# Nanobody replacements against fumarate reductase

The target was fumarate reductase, possibly just one domain of it: MLRTTSEFTSERSPCGKVSDGRRHREDDDEGLVIDDLTFACGCRRTRHAFHDGSVRNRTIRHDGKVLTDEHSGDHEA

The starting nanobody, numbered sequentially rather than by an antibody scheme: QVKLEESGGGLVQAGGSLRLSCAASGSTSIISVMGWFRQAPGKEREFVADILLSDGSTYYADSVKGRFTIYRDNYKNTVYLQMNSLKPEDTAVYYCNAYSLRLIQQYWGQGTQVTVSS

Structure prediction before any mutation:
């Protein structure tokens, strides 16, 4: 499992604000990839690619409300 | 499944310090991130700080940088928020938050009140 953590600046958060944040990525080099953005405003965006090729994307507002939760059966374009 | 229990809140004068604790129990092996949010009356909940349990990386909201420090103990199931140089604007209910990257799922504590008097 390869794990990387970095910072980003000036990205539009799920609540619509432009925010800095932290990106964390996990990759098992076998098809599982987790790509997580934590925004300074408190919002979160997580992309999880599974071994079967399906992808789940979830965005969460800073108060904990799930704004989007999408699960596709193929790689994201 | 995951239960979070906060403690350490209270009343303190401006310039003072408090340390909040959050103990996790249950299925704690799934927890990837632990952190703190706060909510003042009439305002939206806002991010304060978090820590990645895998590597200890921390991230802070700008309003608390240099004054607050998040850290975990040797047991990995408890995180602390050391709050120094407290201001009346830090008055809020502080909520522990845990997130599982693998399950894409969040968990919240019940909250602990912090009141900073001028």
């Amino acid at each position: 499992m390869l794990r990387t953590t970095s910072e980003f600046t000036s990205e539009r958060s799920p609540c619509g604000k432009v925010s800095d944040g932290r990106r964390h990525r996990e990759d098992d080099d076998e098809g599982l990839v987790i790509d997580d953005l934590t925004f300074a405003c408190g919002c979160r965006r997580t992309r999880h690619a599974f071994h079967d090729g399906s992808v789940r994307n979830r965005t969460i507002r800073h108060d904990g409300k799930v704004l989007t939760d999408e699960h596709s059966g193929d790689h994201e374009a | 499944q995951v239960k979070l229990e906060e403690s350490g809140g209270g009343l303190v004068q401006a310039g003072g310090s408090l340390r909040l604790s959050c103990a996790a129990s249950g299925s704690t092996s799934i927890i990837s991130v632990m952190g703190w949010f706060r909510q003042a009356p009439g305002k939206e909940r806002e991010f304060v700080a978090d820590i990645l349990l895998s590597d200890g990386s921390t991230y802070y909201a700008d309003s608390v940088k240099g004054r607050f420090t998040i850290y975990r103990d040797n047991y990995k199931n408890t995180v602390y928020l050391q709050m120094n140089s407290l201001k009346p604007e830090d008055t809020a209910v502080y909520y522990c938050n845990a997130y599982s990257l693998r399950l894409i799922q969040q968990y919240w504590g019940q909250g602990t009140q912090v009141t900073v008097s001028s």

All structures and binding changes here were computed predictions, not measurements.

## 1. L101→E

The binder's L101, in CDR3, rested against target I34 and D36. Replacing it with glutamate made the modelled interaction much weaker, and the mutant could not be placed reliably on the target. A negative charge probably suited neither the nonpolar I34 nor the acidic D36.

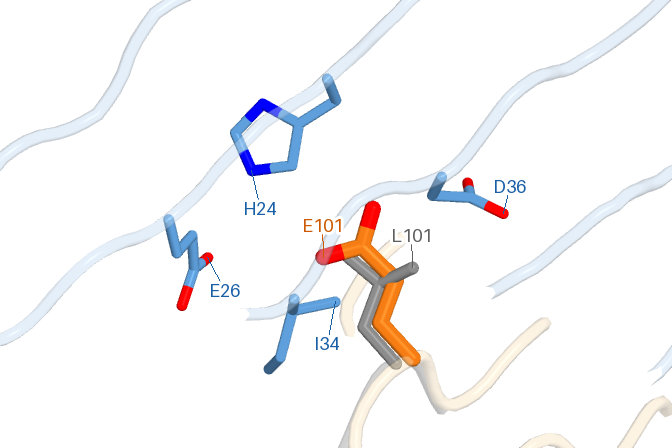
L101→E near target I34 and D36, with the old side chain gray, the new one orange and target residues blue. Throughout, dashed lines are the polar contacts of just the one model drawn; a bond that most other predictions lack is treated as absent in the text.

## 2. Y99→N

Also in CDR3, Y99 lay against target R44 and I60 and hydrogen-bonded to T46. The asparagine mutant came out behind in the prediction. N99 kept only the R44 contact, and binder D55 lost its hydrogen bond to target T5. The smaller side chain apparently could not cover the surface that the ring had spanned.

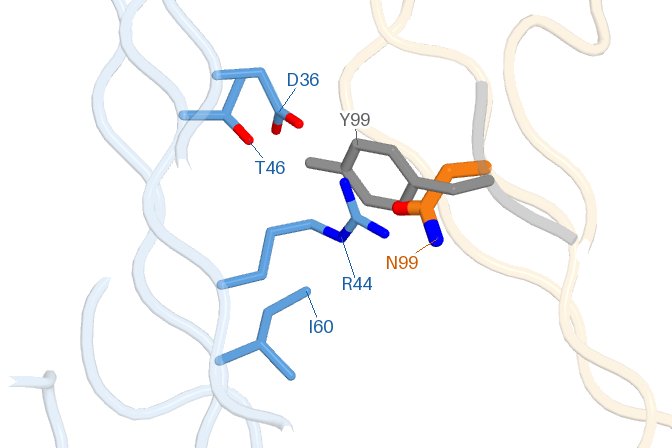
Y99→N with target R44, T46 and I60.

## 3. D50→T

In CDR2, D50 formed a salt bridge with target R22. Threonine here was predicted to destabilize the complex. T50 only grazed R22, and binder L52 lost contact with that arginine too. Being neutral, threonine could not replace the charge pairing, which was the likely cost.

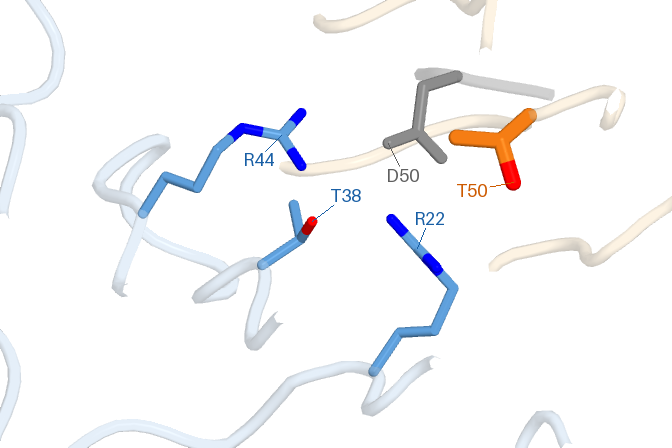
D50→T beside target R22, T38 and R44.

## 4. D50→R

This mutant reversed the charge of D50, the salt-bridge partner of target R22. It fell far behind the starting design in the prediction, with no dependable binding arrangement. Presumably an attraction had become a repulsion, with a long positive side chain facing the target's own arginine.

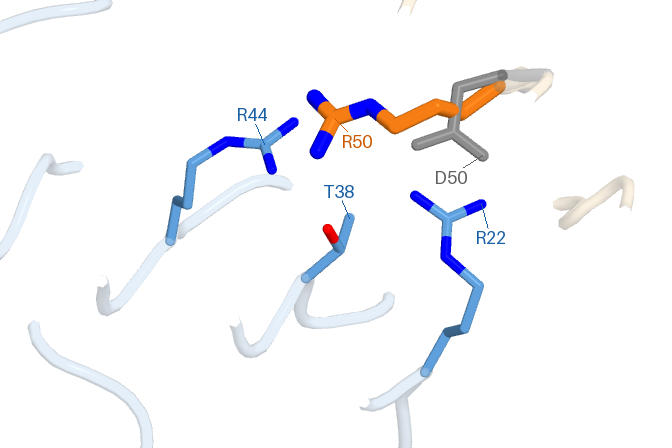
D50→R laid onto the earlier design's pose, with target R22, T38 and R44.

## 5. V33→I

V33, in CDR1, made only faint contact with target R22 and R44. With isoleucine the modelled interaction got stronger, and this mutant became the best design so far. I33 also brushed target D36 and T38, although binder Q106 lost its hydrogen bond to the backbone of target G64. The extra carbon may have filled a little empty space, but such light contacts explained the gain only partly.

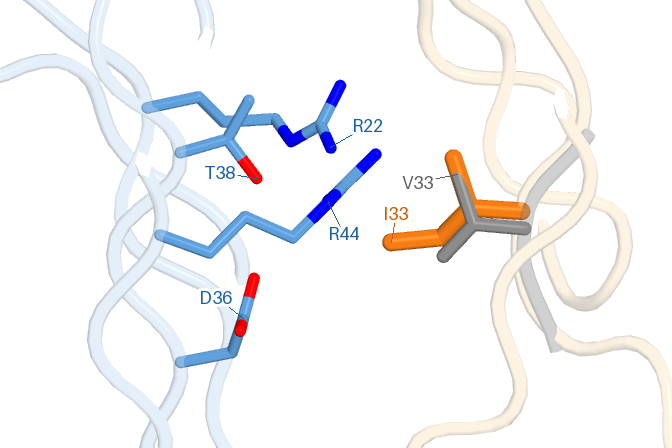
V33→I among target R22, D36, T38 and R44.

## 6. R102→K

In the V33→I design, R102 of CDR3 formed a salt bridge with target D28. Lysine left the predicted binding about the same and was not kept. K102 lost the bridge and only skimmed target I34 and H48, while binder Q106 regained its bond to target G64. Either the bridge contributed little or the changes offset each other.

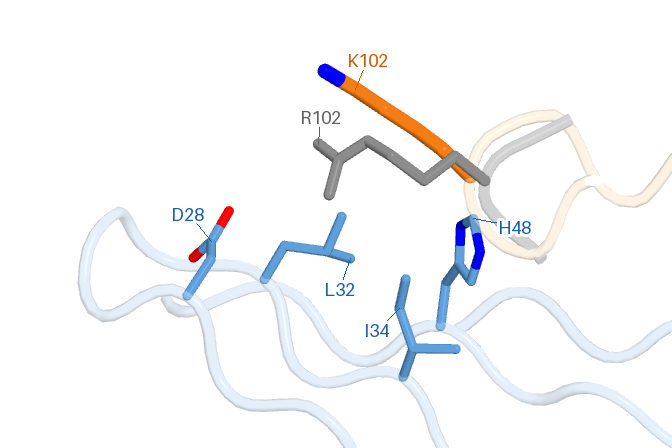
R102→K with target D28, I34 and H48.

## 7. D55→S

D55, in CDR2, hydrogen-bonded to target T5. Shortening it to serine was predicted to destabilize the complex severely. S55 had no lasting target contact, and binder Y99 lost its hold on target T46 and I60. New hydrogen bonds appeared from binder R45, S57 and N97 to target H62, R22 and R44, respectively. Such scattered changes suggested a shift of the whole interface, so the drop could not be pinned on the T5 bond alone.

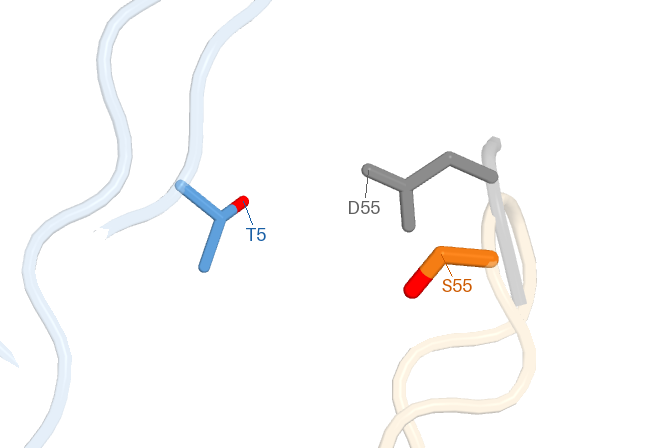
D55→S next to target T5.

## 8. I104→D

The side chain of I104, in CDR3, sat against target T46, H48 and R58, and its backbone hydrogen-bonded to R58. Aspartate weakened the modelled interaction. D104 kept the R58 contacts and made hydrogen bonds to T46 and H48, while binder Y99 lost its own bond to T46. Burying a charge means stripping water from it, and the new bonds probably did not repay that cost or replace the nonpolar contact.

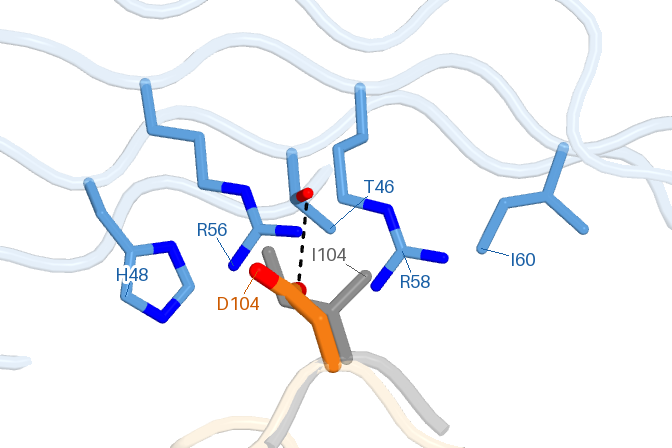
I104→D with target T46, H48 and R58.

## 9. L101→E

This replacement was tried again, now alongside V33→I, where L101 touched target I34 and D36 and made a backbone hydrogen bond to H48. The mutant came out far behind in the prediction. E101 hydrogen-bonded to target H24 but left I34 and sat close to the like charge of D36. Binder E44 also lost its bond to target H62, and binder R102 its bridge to target D28. The arrangement supported charge repulsion and lost nonpolar contact as the reasons in both glutamate mutants.

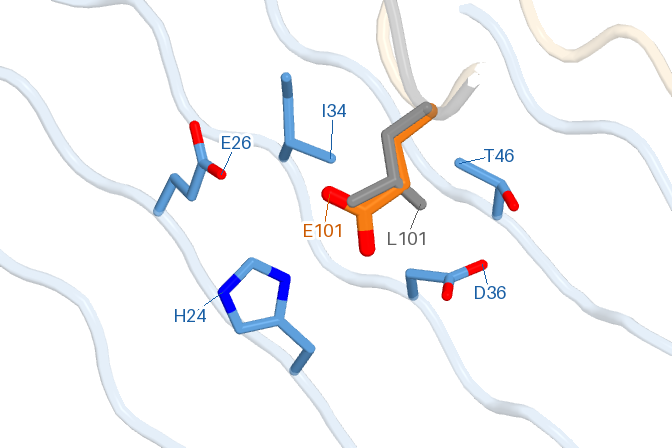
L101→E with target H24, I34 and D36.

## 10. Y99→F

Phenylalanine removed only the hydroxyl of Y99, which hydrogen-bonded to target T46 while the ring met R44 and I60. The replacement was predicted to stabilize the complex, making V33→I/Y99→F the best design so far. F99 kept both ring contacts. Binder Q106 settled against target G64 and bonded to its backbone, though the binder's L101 and R102 lost their bonds to target H48 and D28. Together with the asparagine mutant, this suggested that the ring was what mattered and the hydroxyl was dispensable.

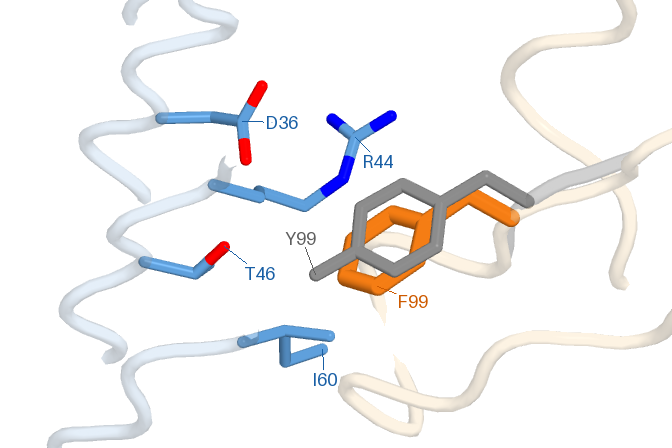
Y99→F with target R44, T46 and I60.

## 11. I104→M

I104 now contacted target T46, H48, R56 and R58, with its backbone still bonded to R58. Methionine came out ahead in the prediction and was carried forward with V33→I/Y99→F. M104 preserved those contacts and added target R47. Elsewhere, binder F47 gained contact with target T38, binder F99 reached target T46, and binder L101 recovered its backbone bond to target H48. A longer, flexible, nonpolar side chain probably fitted these strands more closely, without aspartate's cost of burial.

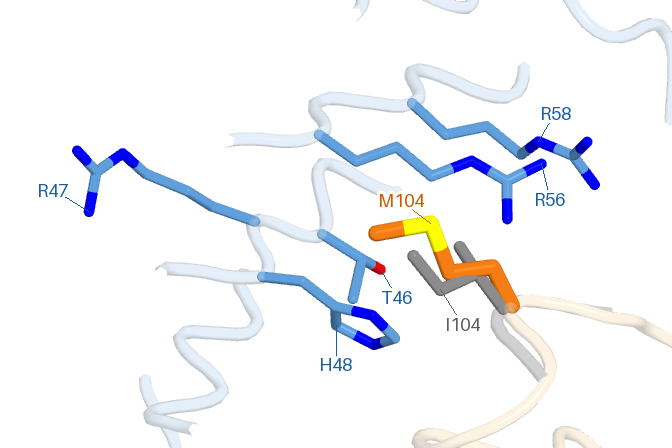
I104→M with target T46, R47, H48, R56 and R58.

## 12. D50→W

D50, still paired with target R22, was exchanged for tryptophan. The modelled interaction got much weaker. W50 leaned on R22 without a salt bridge. Binder S54 gained a hydrogen bond to target R3, but the framework's E44 and F47 lost touch with target H62 and T38, respectively. Beyond removing the charge, the bulky ring may have nudged the binder out of position.

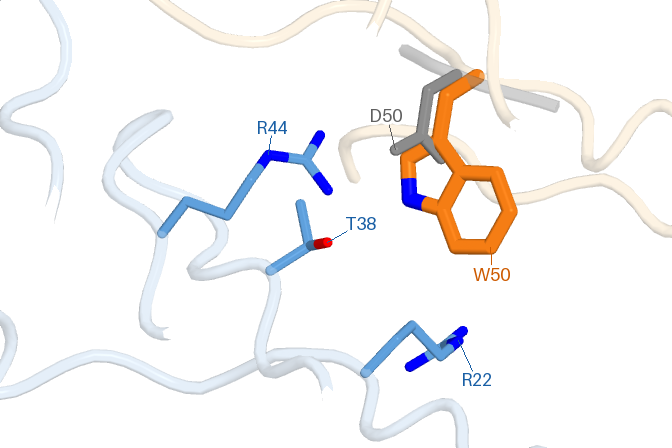
D50→W beside target R22, T38 and R44.

## 13. I33→F

I33 lay in loose contact with target R22, D36 and R44. Phenylalanine made no real difference to the prediction, so isoleucine stayed. F33 pressed against target R22 and H24, and binder E44 gained a salt bridge to target K17. However, binder L52 lost target R22, and binder F47 lost target T38 and G42. The larger ring seemed to trade existing contacts for new ones.

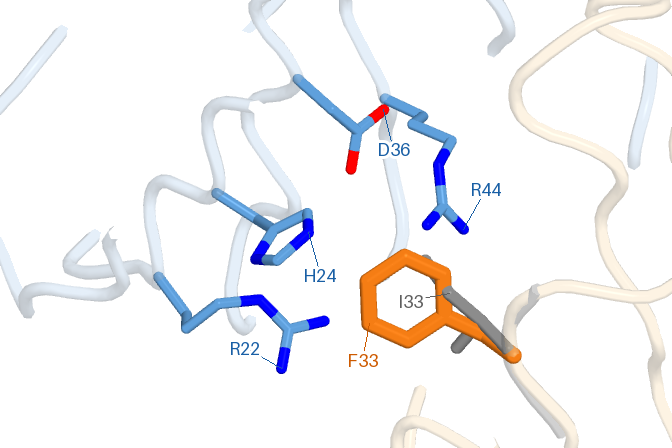
I33→F among target R22, H24, D36 and R44.

## 14. D55→S

Serine was tested again in the V33→I/Y99→F/I104→M design, where D55 only grazed target T5. This time the predicted binding was essentially unchanged, and the replacement was not adopted. S55 again had no persistent contact, while binder E44 gained a salt bridge to target R61. The contrast with mutant 7 suggested that this position's importance depended on the rest of the binder, which perhaps now held its place without D55.

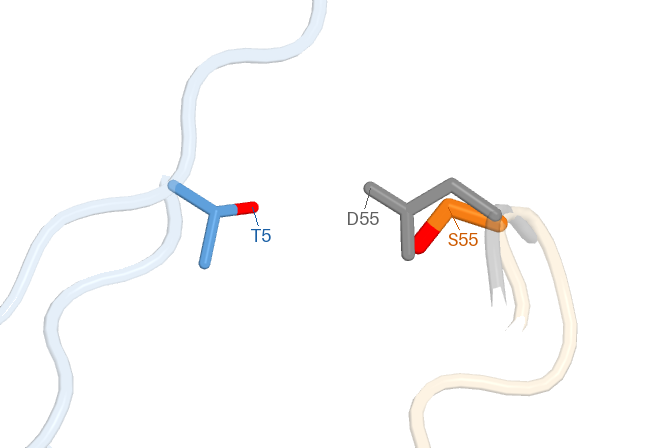
D55→S next to target T5.

## 15. D50→H

Histidine was the next replacement for D50 in its salt bridge with target R22. Relative to the best design so far, the modelled interaction weakened. H50 hydrogen-bonded to R22 and touched target T38, which binder F47 no longer reached. A mostly neutral ring apparently could not match a negative charge, the feature that every replacement here had lacked.

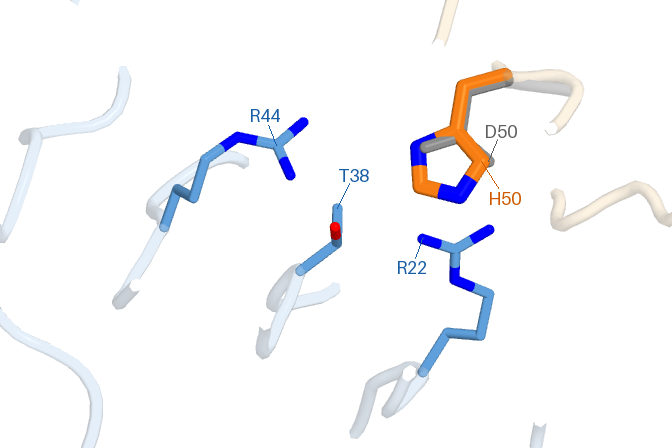
D50→H beside target R22, T38 and R44.

## 16. F99→W

The ring of F99 rested on target R44 and T46. Enlarging it to tryptophan was predicted to destabilize the complex. W99 kept both contacts, reached target I60 and hydrogen-bonded to target D36, so the contacts did not explain the loss. The site may simply have suited phenylalanine's size and lack of polar groups.

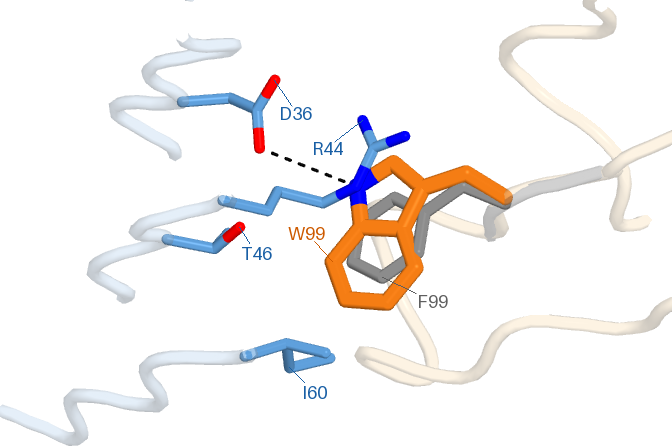
F99→W with target D36, R44, T46 and I60.

## 17. Y59→W

Y59, in CDR2, lay across target E7, G21, R22 and A40 and hydrogen-bonded to the backbone of G21. The tryptophan mutant came out behind in the prediction. W59 covered the same residues plus D20, but lost the hydrogen bond. Binder D55 regained its bond to target T5, while the binder's F47 and F99 lost target T38 and T46. Unlike at position 99, the tyrosine hydroxyl may have been useful here, though added bulk could also have been responsible.

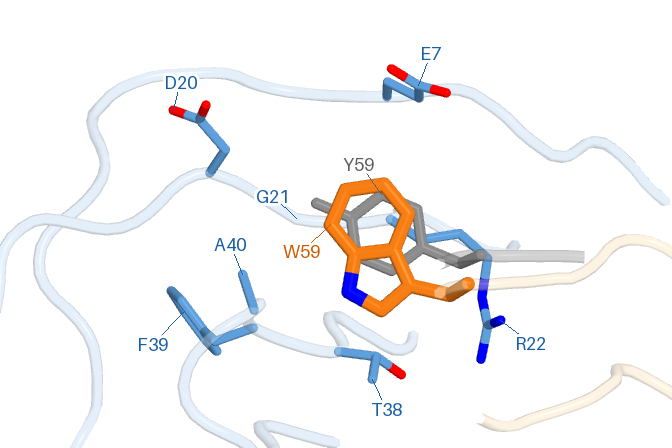
Y59→W with target E7, D20, G21, R22 and A40.

## 18. S57→N

S57, also in CDR2, made only glancing contact with target T5. With asparagine the modelled interaction held about level, and serine was retained. N57 sat more firmly against T5, but that contact seemed to add little.

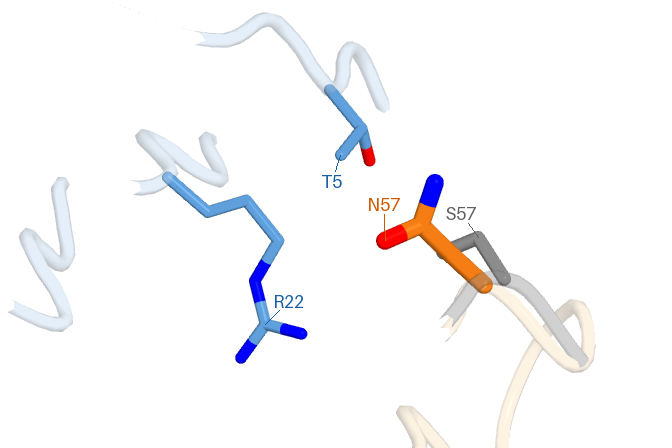
S57→N with target T5 and R22.

## The final design

The best design overall was V33→I/Y99→F/I104→M. It came out far ahead of the starting nanobody in the prediction, and its interface was modelled with confidence.

Its sequence: QVKLEESGGGLVQAGGSLRLSCAASGSTSIISIMGWFRQAPGKEREFVADILLSDGSTYYADSVKGRFTIYRDNYKNTVYLQMNSLKPEDTAVYYCNAFSLRLMQQYWGQGTQVTVSS

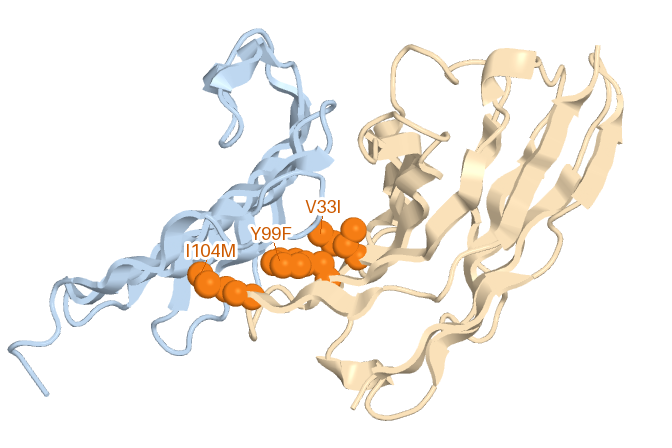
The final complex, with the target pale blue, the binder pale orange and the side chains changed from the start as orange spheres.

## What the predictions favor

In CDR2, the predictions favor aspartate at binder position 50, opposite target R22, and tyrosine at 59, bonded to the backbone of target G21. In CDR3 they favor nonpolar side chains: phenylalanine at 99 against target R44 and T46, leucine at 101 against target I34 and D36, and methionine at 104 along target T46 to H48, R56 and R58. Isoleucine is preferred to valine at binder position 33, with nothing further gained from phenylalanine.

Binder positions 57 and 102 tolerated the conservative replacements tried, whereas 55 did so only in the later design. The binder's F37, E44, F47, L52, S54, Q106 and W108 also met the target in the final model, but were never varied.

The predictions argue against losing the negative charge at binder position 50, adding one at 101 or 104, shrinking 99 to asparagine, or placing tryptophan at 50, 59 or 99. Although this target surface is rich in charged and polar residues, extra hydrogen bonds were no guarantee of stronger predicted binding. The gains all came from modest changes to nonpolar side chains, with the salt bridge to target R22 left intact.